Stepwise Editing of a Minibinder Against an Lrp/AsnC Ligand Binding Domain

The target was an Lrp/AsnC ligand binding domain-containing protein from Paracoccaceae.

Target sequence: MTNLVFVQLRCRPGTTYKVAEQILLKEVHSELYSTSGDYDLIMKLYVPEGEDTGKFINGILADVTELERSLTTMTFKAF

Starting binder sequence: SKEALIERARSIVDSWVESFGFKEGEEVDIKVKMEYDKDPDSGSESVEVNLKIDRKSSGTINELQIILQ

Structure prediction before any mutation:
Amino acid sequence: MTNLVFVQLRCRPGTTYKVAEQILLKEVHSELYSTSGDYDLIMKLYVPEGEDTGKFINGILADVTELERSLTTMTFKAF
Amino acid sequence: SKEALIERARSIVDSWVESFGFKEGEEVDIKVKMEYDKDPDSGSESVEVNLKIDRKSSGTINELQIILQ
Repeated sequence: MTNLVFVQLRCRPGTTYKVAEQILLKEVHSELYSTSGDYDLIMKLYVPEGEDTGKFINGILADVTELERSLTTMTFKAF
Repeated sequence: SKEALIERARSIVDSWVESFGFKEGEEVDIKVKMEYDKDPDSGSESVEVNLKIDRKSSGTINELQIILQ
């Protein structure tokens, strides 16, 4: 398992930039993009060594308003 | 083995759910689906886990998808 996680986010209609701003203010080691399809944003997130992955993600997302759904995809190997 | 992969999957799910630290009184619905597969040609085994946490107080759904081999 690597320290890289992808988190896709679905935001309430018209709120994508409001959600993105909240996440950017966390100032975590990440990249954030708006996307087409069923989700509005994808976050490429680097979990610090020694951190519990779920706790780290929830620490970022728990107080984010206007967020409807998140989908976390963990990674195991980089080629 | 199938049993080993399922046990590992359950451990990861339990740890993930626990890591959210749900507040006292928070209404949460948690659903877990696990799907075992064995490649008949290579004999490789995998378990796909789909976890859905519906946080009813906030209206947010948090999901996790993993594939263990």

All structures and outcomes described here were computed by a predictive model, and none was measured in an experiment.

1. Under Q69N, predicted affinity for the target held steady. Gln69, in the loop at the binder's C-terminus, had no consistent contact with the target, and neither did asparagine, which carries the same amide on a shorter side chain. The starting design remained the running best.

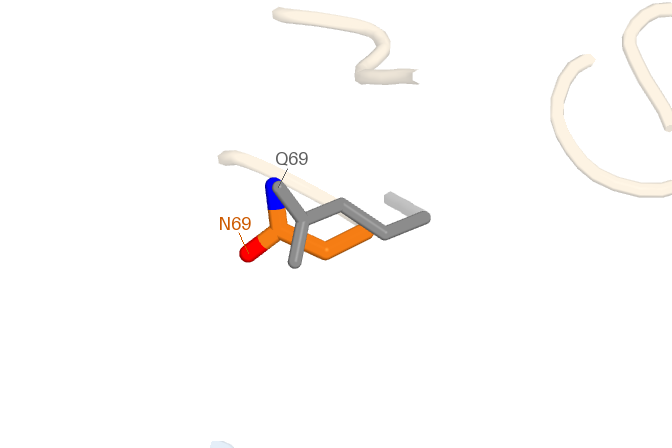
Close-up of Q69N, with the old side chain in gray and the new in orange; target residues, blue in the close-ups, are too distant to be drawn here. Each close-up shows one of several predicted models, with close polar atoms joined by dashes; the discussion ignores those that don't recur across predictions.

2. With N62S/I67F/L68Q, the binder appeared in the model to bind the target about as tightly. All three edits lay in its third strand. Ser62 lost the hydrogen bond that Asn62 had made to target Ser70, Phe67 grazed target Phe76 as Ile67 had, and Gln68 rested against Phe76 in place of Leu68. Contacts with target Asn58 and Met74 passed to other binder residues. The individual effects could not be separated, and the edits were not kept.

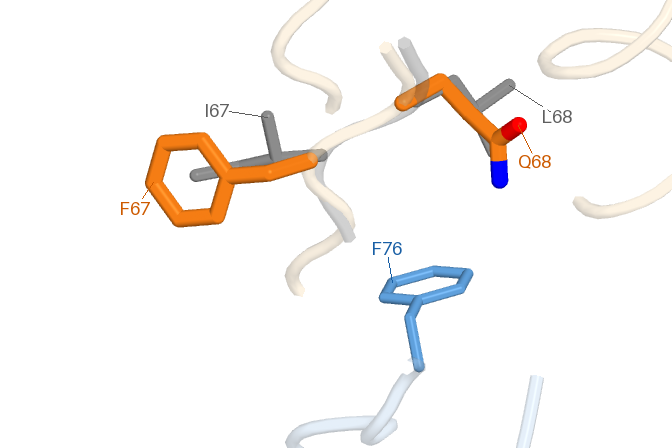
The L68Q and I67F edits beside target Phe76.

3. W16F was predicted to leave the binder holding the target about as tightly. Trp16, in the binder's first helix, had lain against target Thr53, Gly54, Ile57 and Thr72, whereas the smaller phenyl ring reached only Gly54 and Thr72. Binder Ile12 gained contacts with target Met1 and Met74, while binder Arg55 lost its hydrogen bond to target Asn58. Gains and losses may have balanced, and the running best was unchanged.

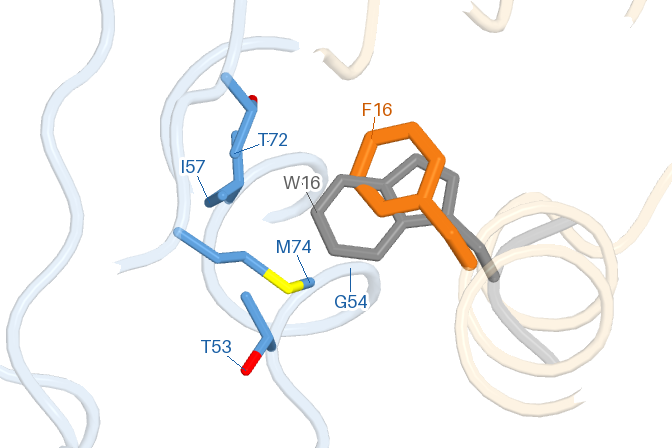
W16F with target Thr53, Gly54, Ile57, Thr72 and Met74.

4. Under T60I/Q65R/I66V, computed affinity for the target went up. In the binder's third strand, Arg65 kept the backbone hydrogen bond of Gln65 to target Thr72, added another to Met74 and packed against Leu71. Val66 preserved the contact with target Met74, while Ile60 gave up the threonine's hydrogen bond to the backbone of target Leu67. Binder Ser19 also replaced Arg55 in bonding to target Asn58. Longer pairing between binder and target strands was a plausible cause, although no single edit could be credited. All three entered the running best.

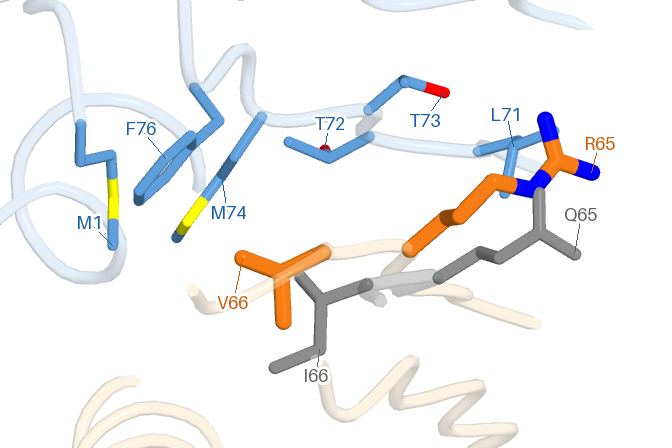
Q65R and I66V with target Met1, Leu71, Thr72, Thr73, Met74 and Phe76.

5. With L64D, the modelled binder appeared to bind the target far less tightly. Leu64, in the middle of the binder's third strand, had rested on target Thr72 and Met74. The variant could not be placed reliably on the target, so its contacts were unknown. Burying a carboxylate without a compensating partner is costly, and aspartate is also a poor strand former; either property could have disrupted the pairing. Leucine was retained.

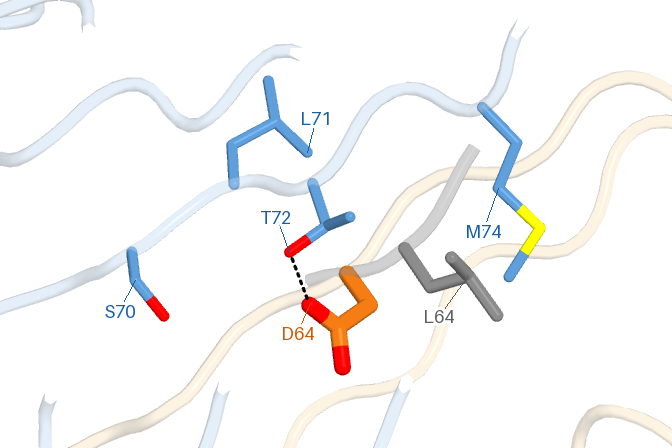
L64D with target Ser70, Leu71, Thr72 and Met74.

6. S19D was expected to leave the binder holding the target less tightly. Ser19, in the binder's first helix, had sat against target Gly54 and Lys55 and formed a hydrogen bond to Asn58. Aspartate kept the packing but lost that bond and brought a negative charge close to target Asp52. These penalties probably outweighed the new contacts of binder Val66 and Leu68 with target Phe76. The edit was discarded.

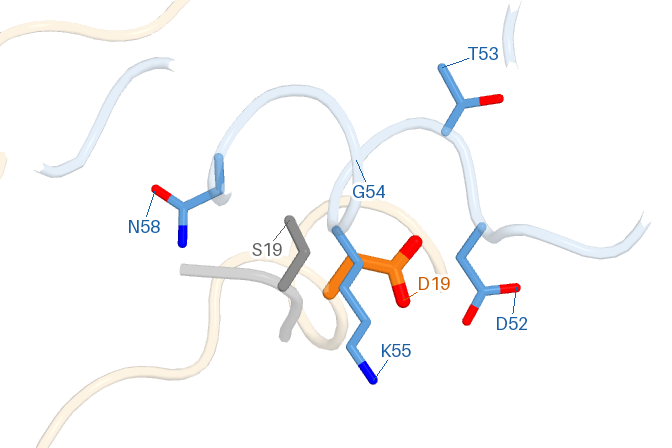
S19D among target Asp52, Thr53, Gly54, Lys55 and Asn58.

7. Under I67F, predicted affinity for the target rose. At this position, near the end of the binder's third strand, both isoleucine and phenylalanine only brushed target Phe76. Two aromatic rings can associate favorably, but the contacts at this step did not explain the gain. The edit, which had been part of a neutral combination in step 2, was carried into the running best.

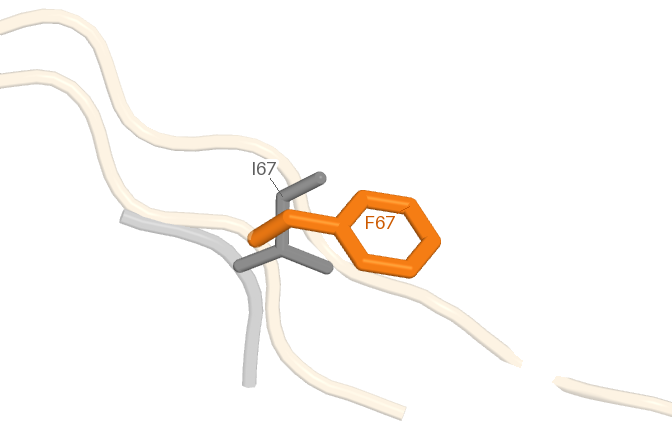
Close-up of I67F, with no target residue near enough to be drawn.

8. With I6V, the binder appeared by computation to bind the target just as tightly. The edit removed one carbon from a side chain early in the binder's first helix. Neither residue made a lasting contact with the target, consistent with the lack of effect, and the running best kept Ile6.

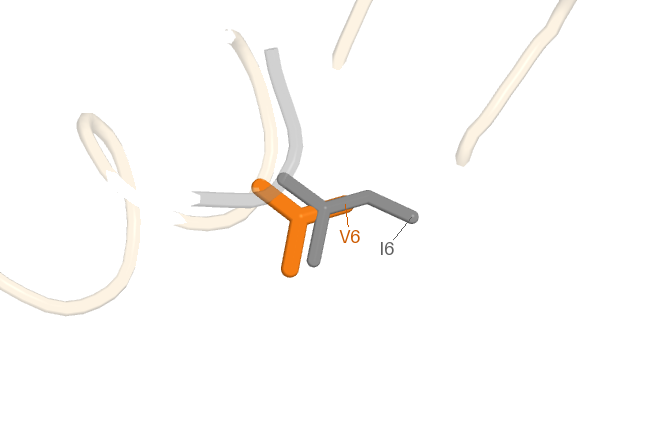
Close-up of I6V, with no target residue within drawing range.

9. E63R was predicted to leave the binder holding the target much less tightly. Glu63, in the binder's third strand, had formed a salt bridge with target Arg69, a hydrogen bond to Tyr39 and backbone hydrogen bonds with Ser70 and Thr72, while lying against Leu71. With arginine, the model found no dependable arrangement of the complex. Reversing the charge presumably turned attraction to target Arg69 into repulsion at the center of the paired strands. Glutamate stayed.

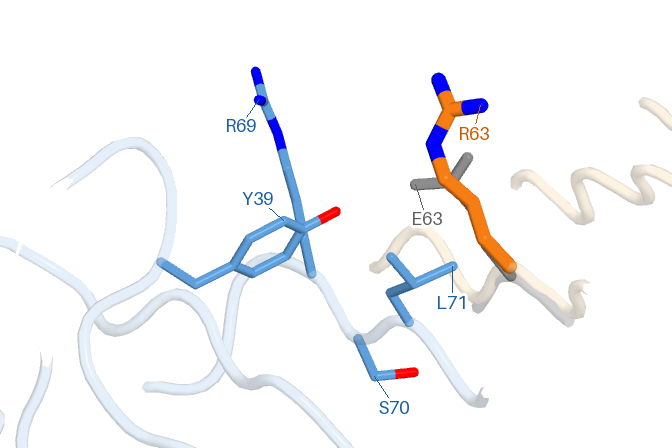
E63R with target Tyr39, Arg69, Ser70 and Leu71.

10. Under L64A, modelled affinity for the target stayed about level. Alanine gave up the leucine's packing against target Thr72 and Met74 and made only marginal contact with Leu71 and Thr72. Binder Glu63 also lost its hydrogen bond to target Tyr39. Since the bulk of leucine was dispensable, the large loss in step 5 more likely reflected the charge or backbone preferences of aspartate than the removal of packing. The edit was not adopted.

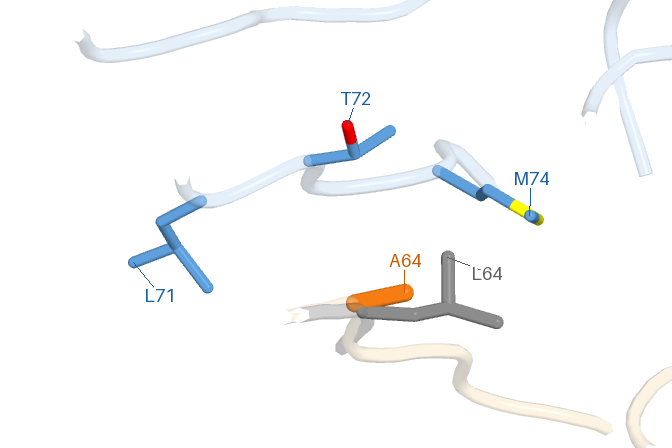
L64A beside target Leu71, Thr72 and Met74.

11. With W16F, now made on the updated running best, the binder appeared in the prediction to bind the target more tightly. Tryptophan had contacted target Thr53, Gly54, Ile57, Thr72 and Met74, and phenylalanine again kept only Gly54 and Thr72. This time, however, binder Ser19 gained a hydrogen bond to the backbone of target Gly54 and another from its own backbone to target Asn58. The smaller ring may have let the helix settle more favorably. The contrast with step 3 suggested that the benefit depended on the intervening strand edits. Phe16 was carried forward.

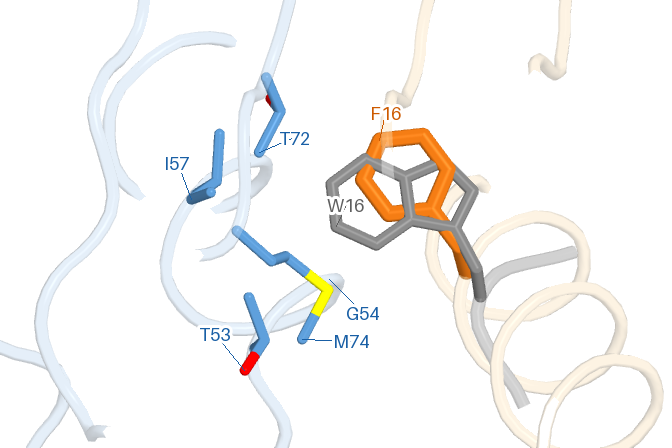
W16F among target Thr53, Gly54, Ile57, Thr72 and Met74.

12. F20L was computed to leave the binder holding the target more tightly. Leu20, about one helical turn beyond binder Phe16, lay against target Asn58 just as Phe20 had. Phe16 now reached Asn58 too, although binder Ser19 lost its backbone hydrogen bond to that residue. A less bulky side chain perhaps allowed the helix to fit more closely around Asn58. This design became the running best.

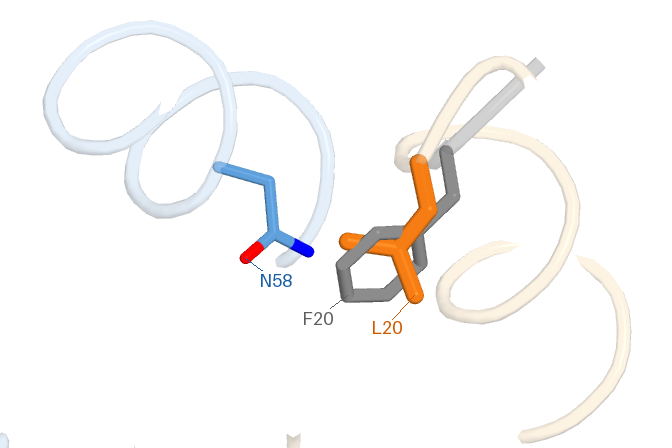
F20L next to target Asn58.

13. Under E63D, expected affinity for the target went down. Aspartate preserved the salt bridge with target Arg69, the backbone bonds with Ser70 and Thr72 and the contact with Leu71, and binder Ile12 gained a contact with target Met74. The shorter side chain, however, no longer bonded to target Tyr39. That bond had disappeared without penalty in step 10, so poorer salt bridge geometry or weaker strand propensity may also have mattered. The running best kept Glu63.

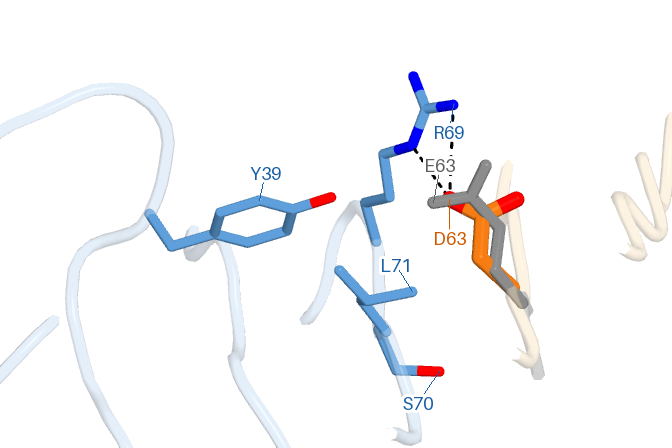
E63D with target Tyr39, Arg69, Ser70 and Leu71.

14. With I60V, the modelled binder appeared to bind the target about as tightly. At the start of the binder's third strand, both residues only skimmed target Leu67 and Glu68. Both are β-branched and suit a strand, so the extra carbon of isoleucine probably contributed little. The running best was left as it stood.

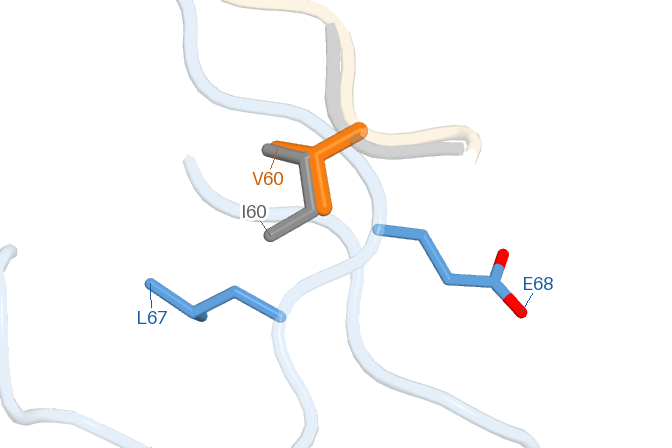
I60V beside target Leu67 and Glu68.

15. F16N was predicted to leave the binder holding the target far less tightly. Binder Phe16 had pressed against target Gly54, Asn58 and Thr72, whereas asparagine scarcely reached the first two and lost the third. Glycine has no side chain and leaves a shallow surface that a broad ring can cover. Tryptophan and phenylalanine both did so, but a small polar amide apparently could not. The edit was dropped.

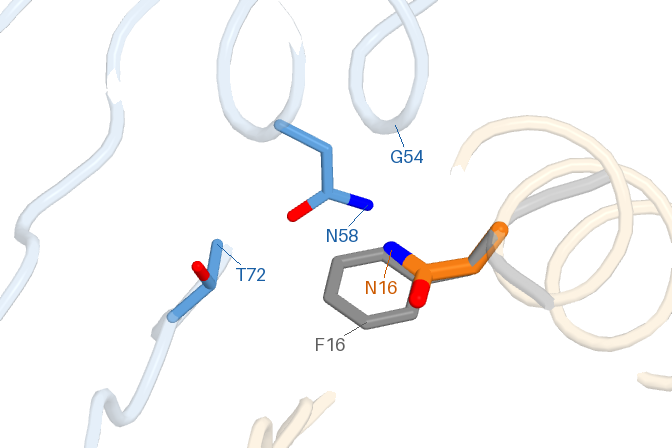
F16N with target Gly54, Asn58 and Thr72.

16. Under I61V/E63D/F67L, computed affinity for the target fell sharply. In the binder's third strand, Val61 kept the isoleucine's backbone bonds with target Glu68 and Ser70 and its contact with Arg69. Asp63 again lost the bond to target Tyr39, and Leu67 only grazed target Phe76, against which Phe67 had by now settled. New contacts from binder Ile12 to target Met74, and from binder Val66 and Leu68 to Phe76, did not compensate. E63D alone had cost less, implying a contribution from one or both of the other edits. None was kept.

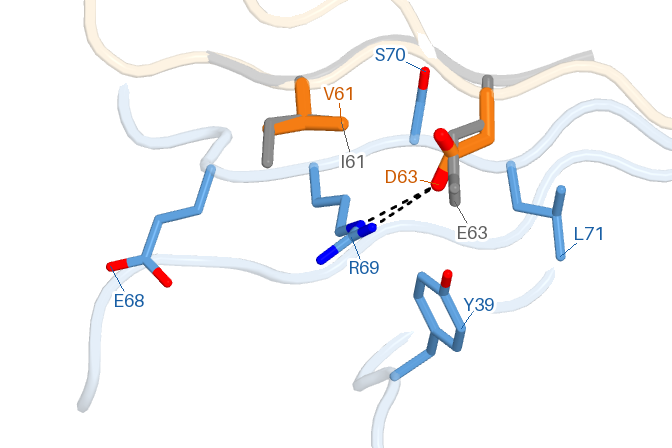
E63D and I61V with target Tyr39, Glu68, Arg69, Ser70 and Leu71.

The best design overall was that of step 12, which carried W16F/F20L/T60I/Q65R/I66V/I67F. It was predicted to bind far more tightly than the starting design, and its interface was modelled with confidence.

Final binder sequence: SKEALIERARSIVDSFVESLGFKEGEEVDIKVKMEYDKDPDSGSESVEVNLKIDRKSSGIINELRVFLQ

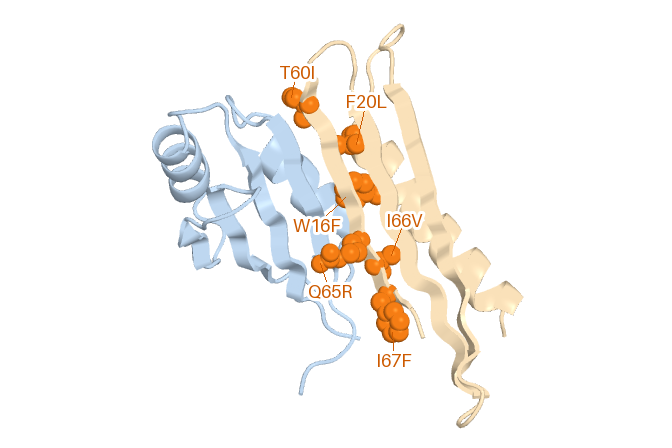
The whole final complex, with the target in pale blue, the binder in pale orange and the side chains that differ from the start as orange spheres.

Taken together, the predictions favored a binder that paired one strand with target residues Glu68 to Met74, through the backbone of binder positions 61, 63 and 65, and laid a helix over target Gly54, Lys55 and Asn58. On the binder's strand, position 63 called for glutamate, with the charge to pair with target Arg69 and the length to reach Tyr39. Position 64 accepted leucine or alanine, both nonpolar, and position 67 did best with phenylalanine near target Phe76. Binder Ile60, Arg65 and Val66 were favored as a group, while conservative edits at positions 6, 60 and 69 made little difference.

On the binder's helix, the predictions favored an aromatic ring at position 16, preferably phenylalanine once the strand edits were present, a small hydrogen-bonding serine at 19, and leucine over phenylalanine at 20. They disfavored a small polar residue at 16, a negative charge at 19 beside target Asp52, a shortened or positively charged side chain at 63, and aspartate at 64.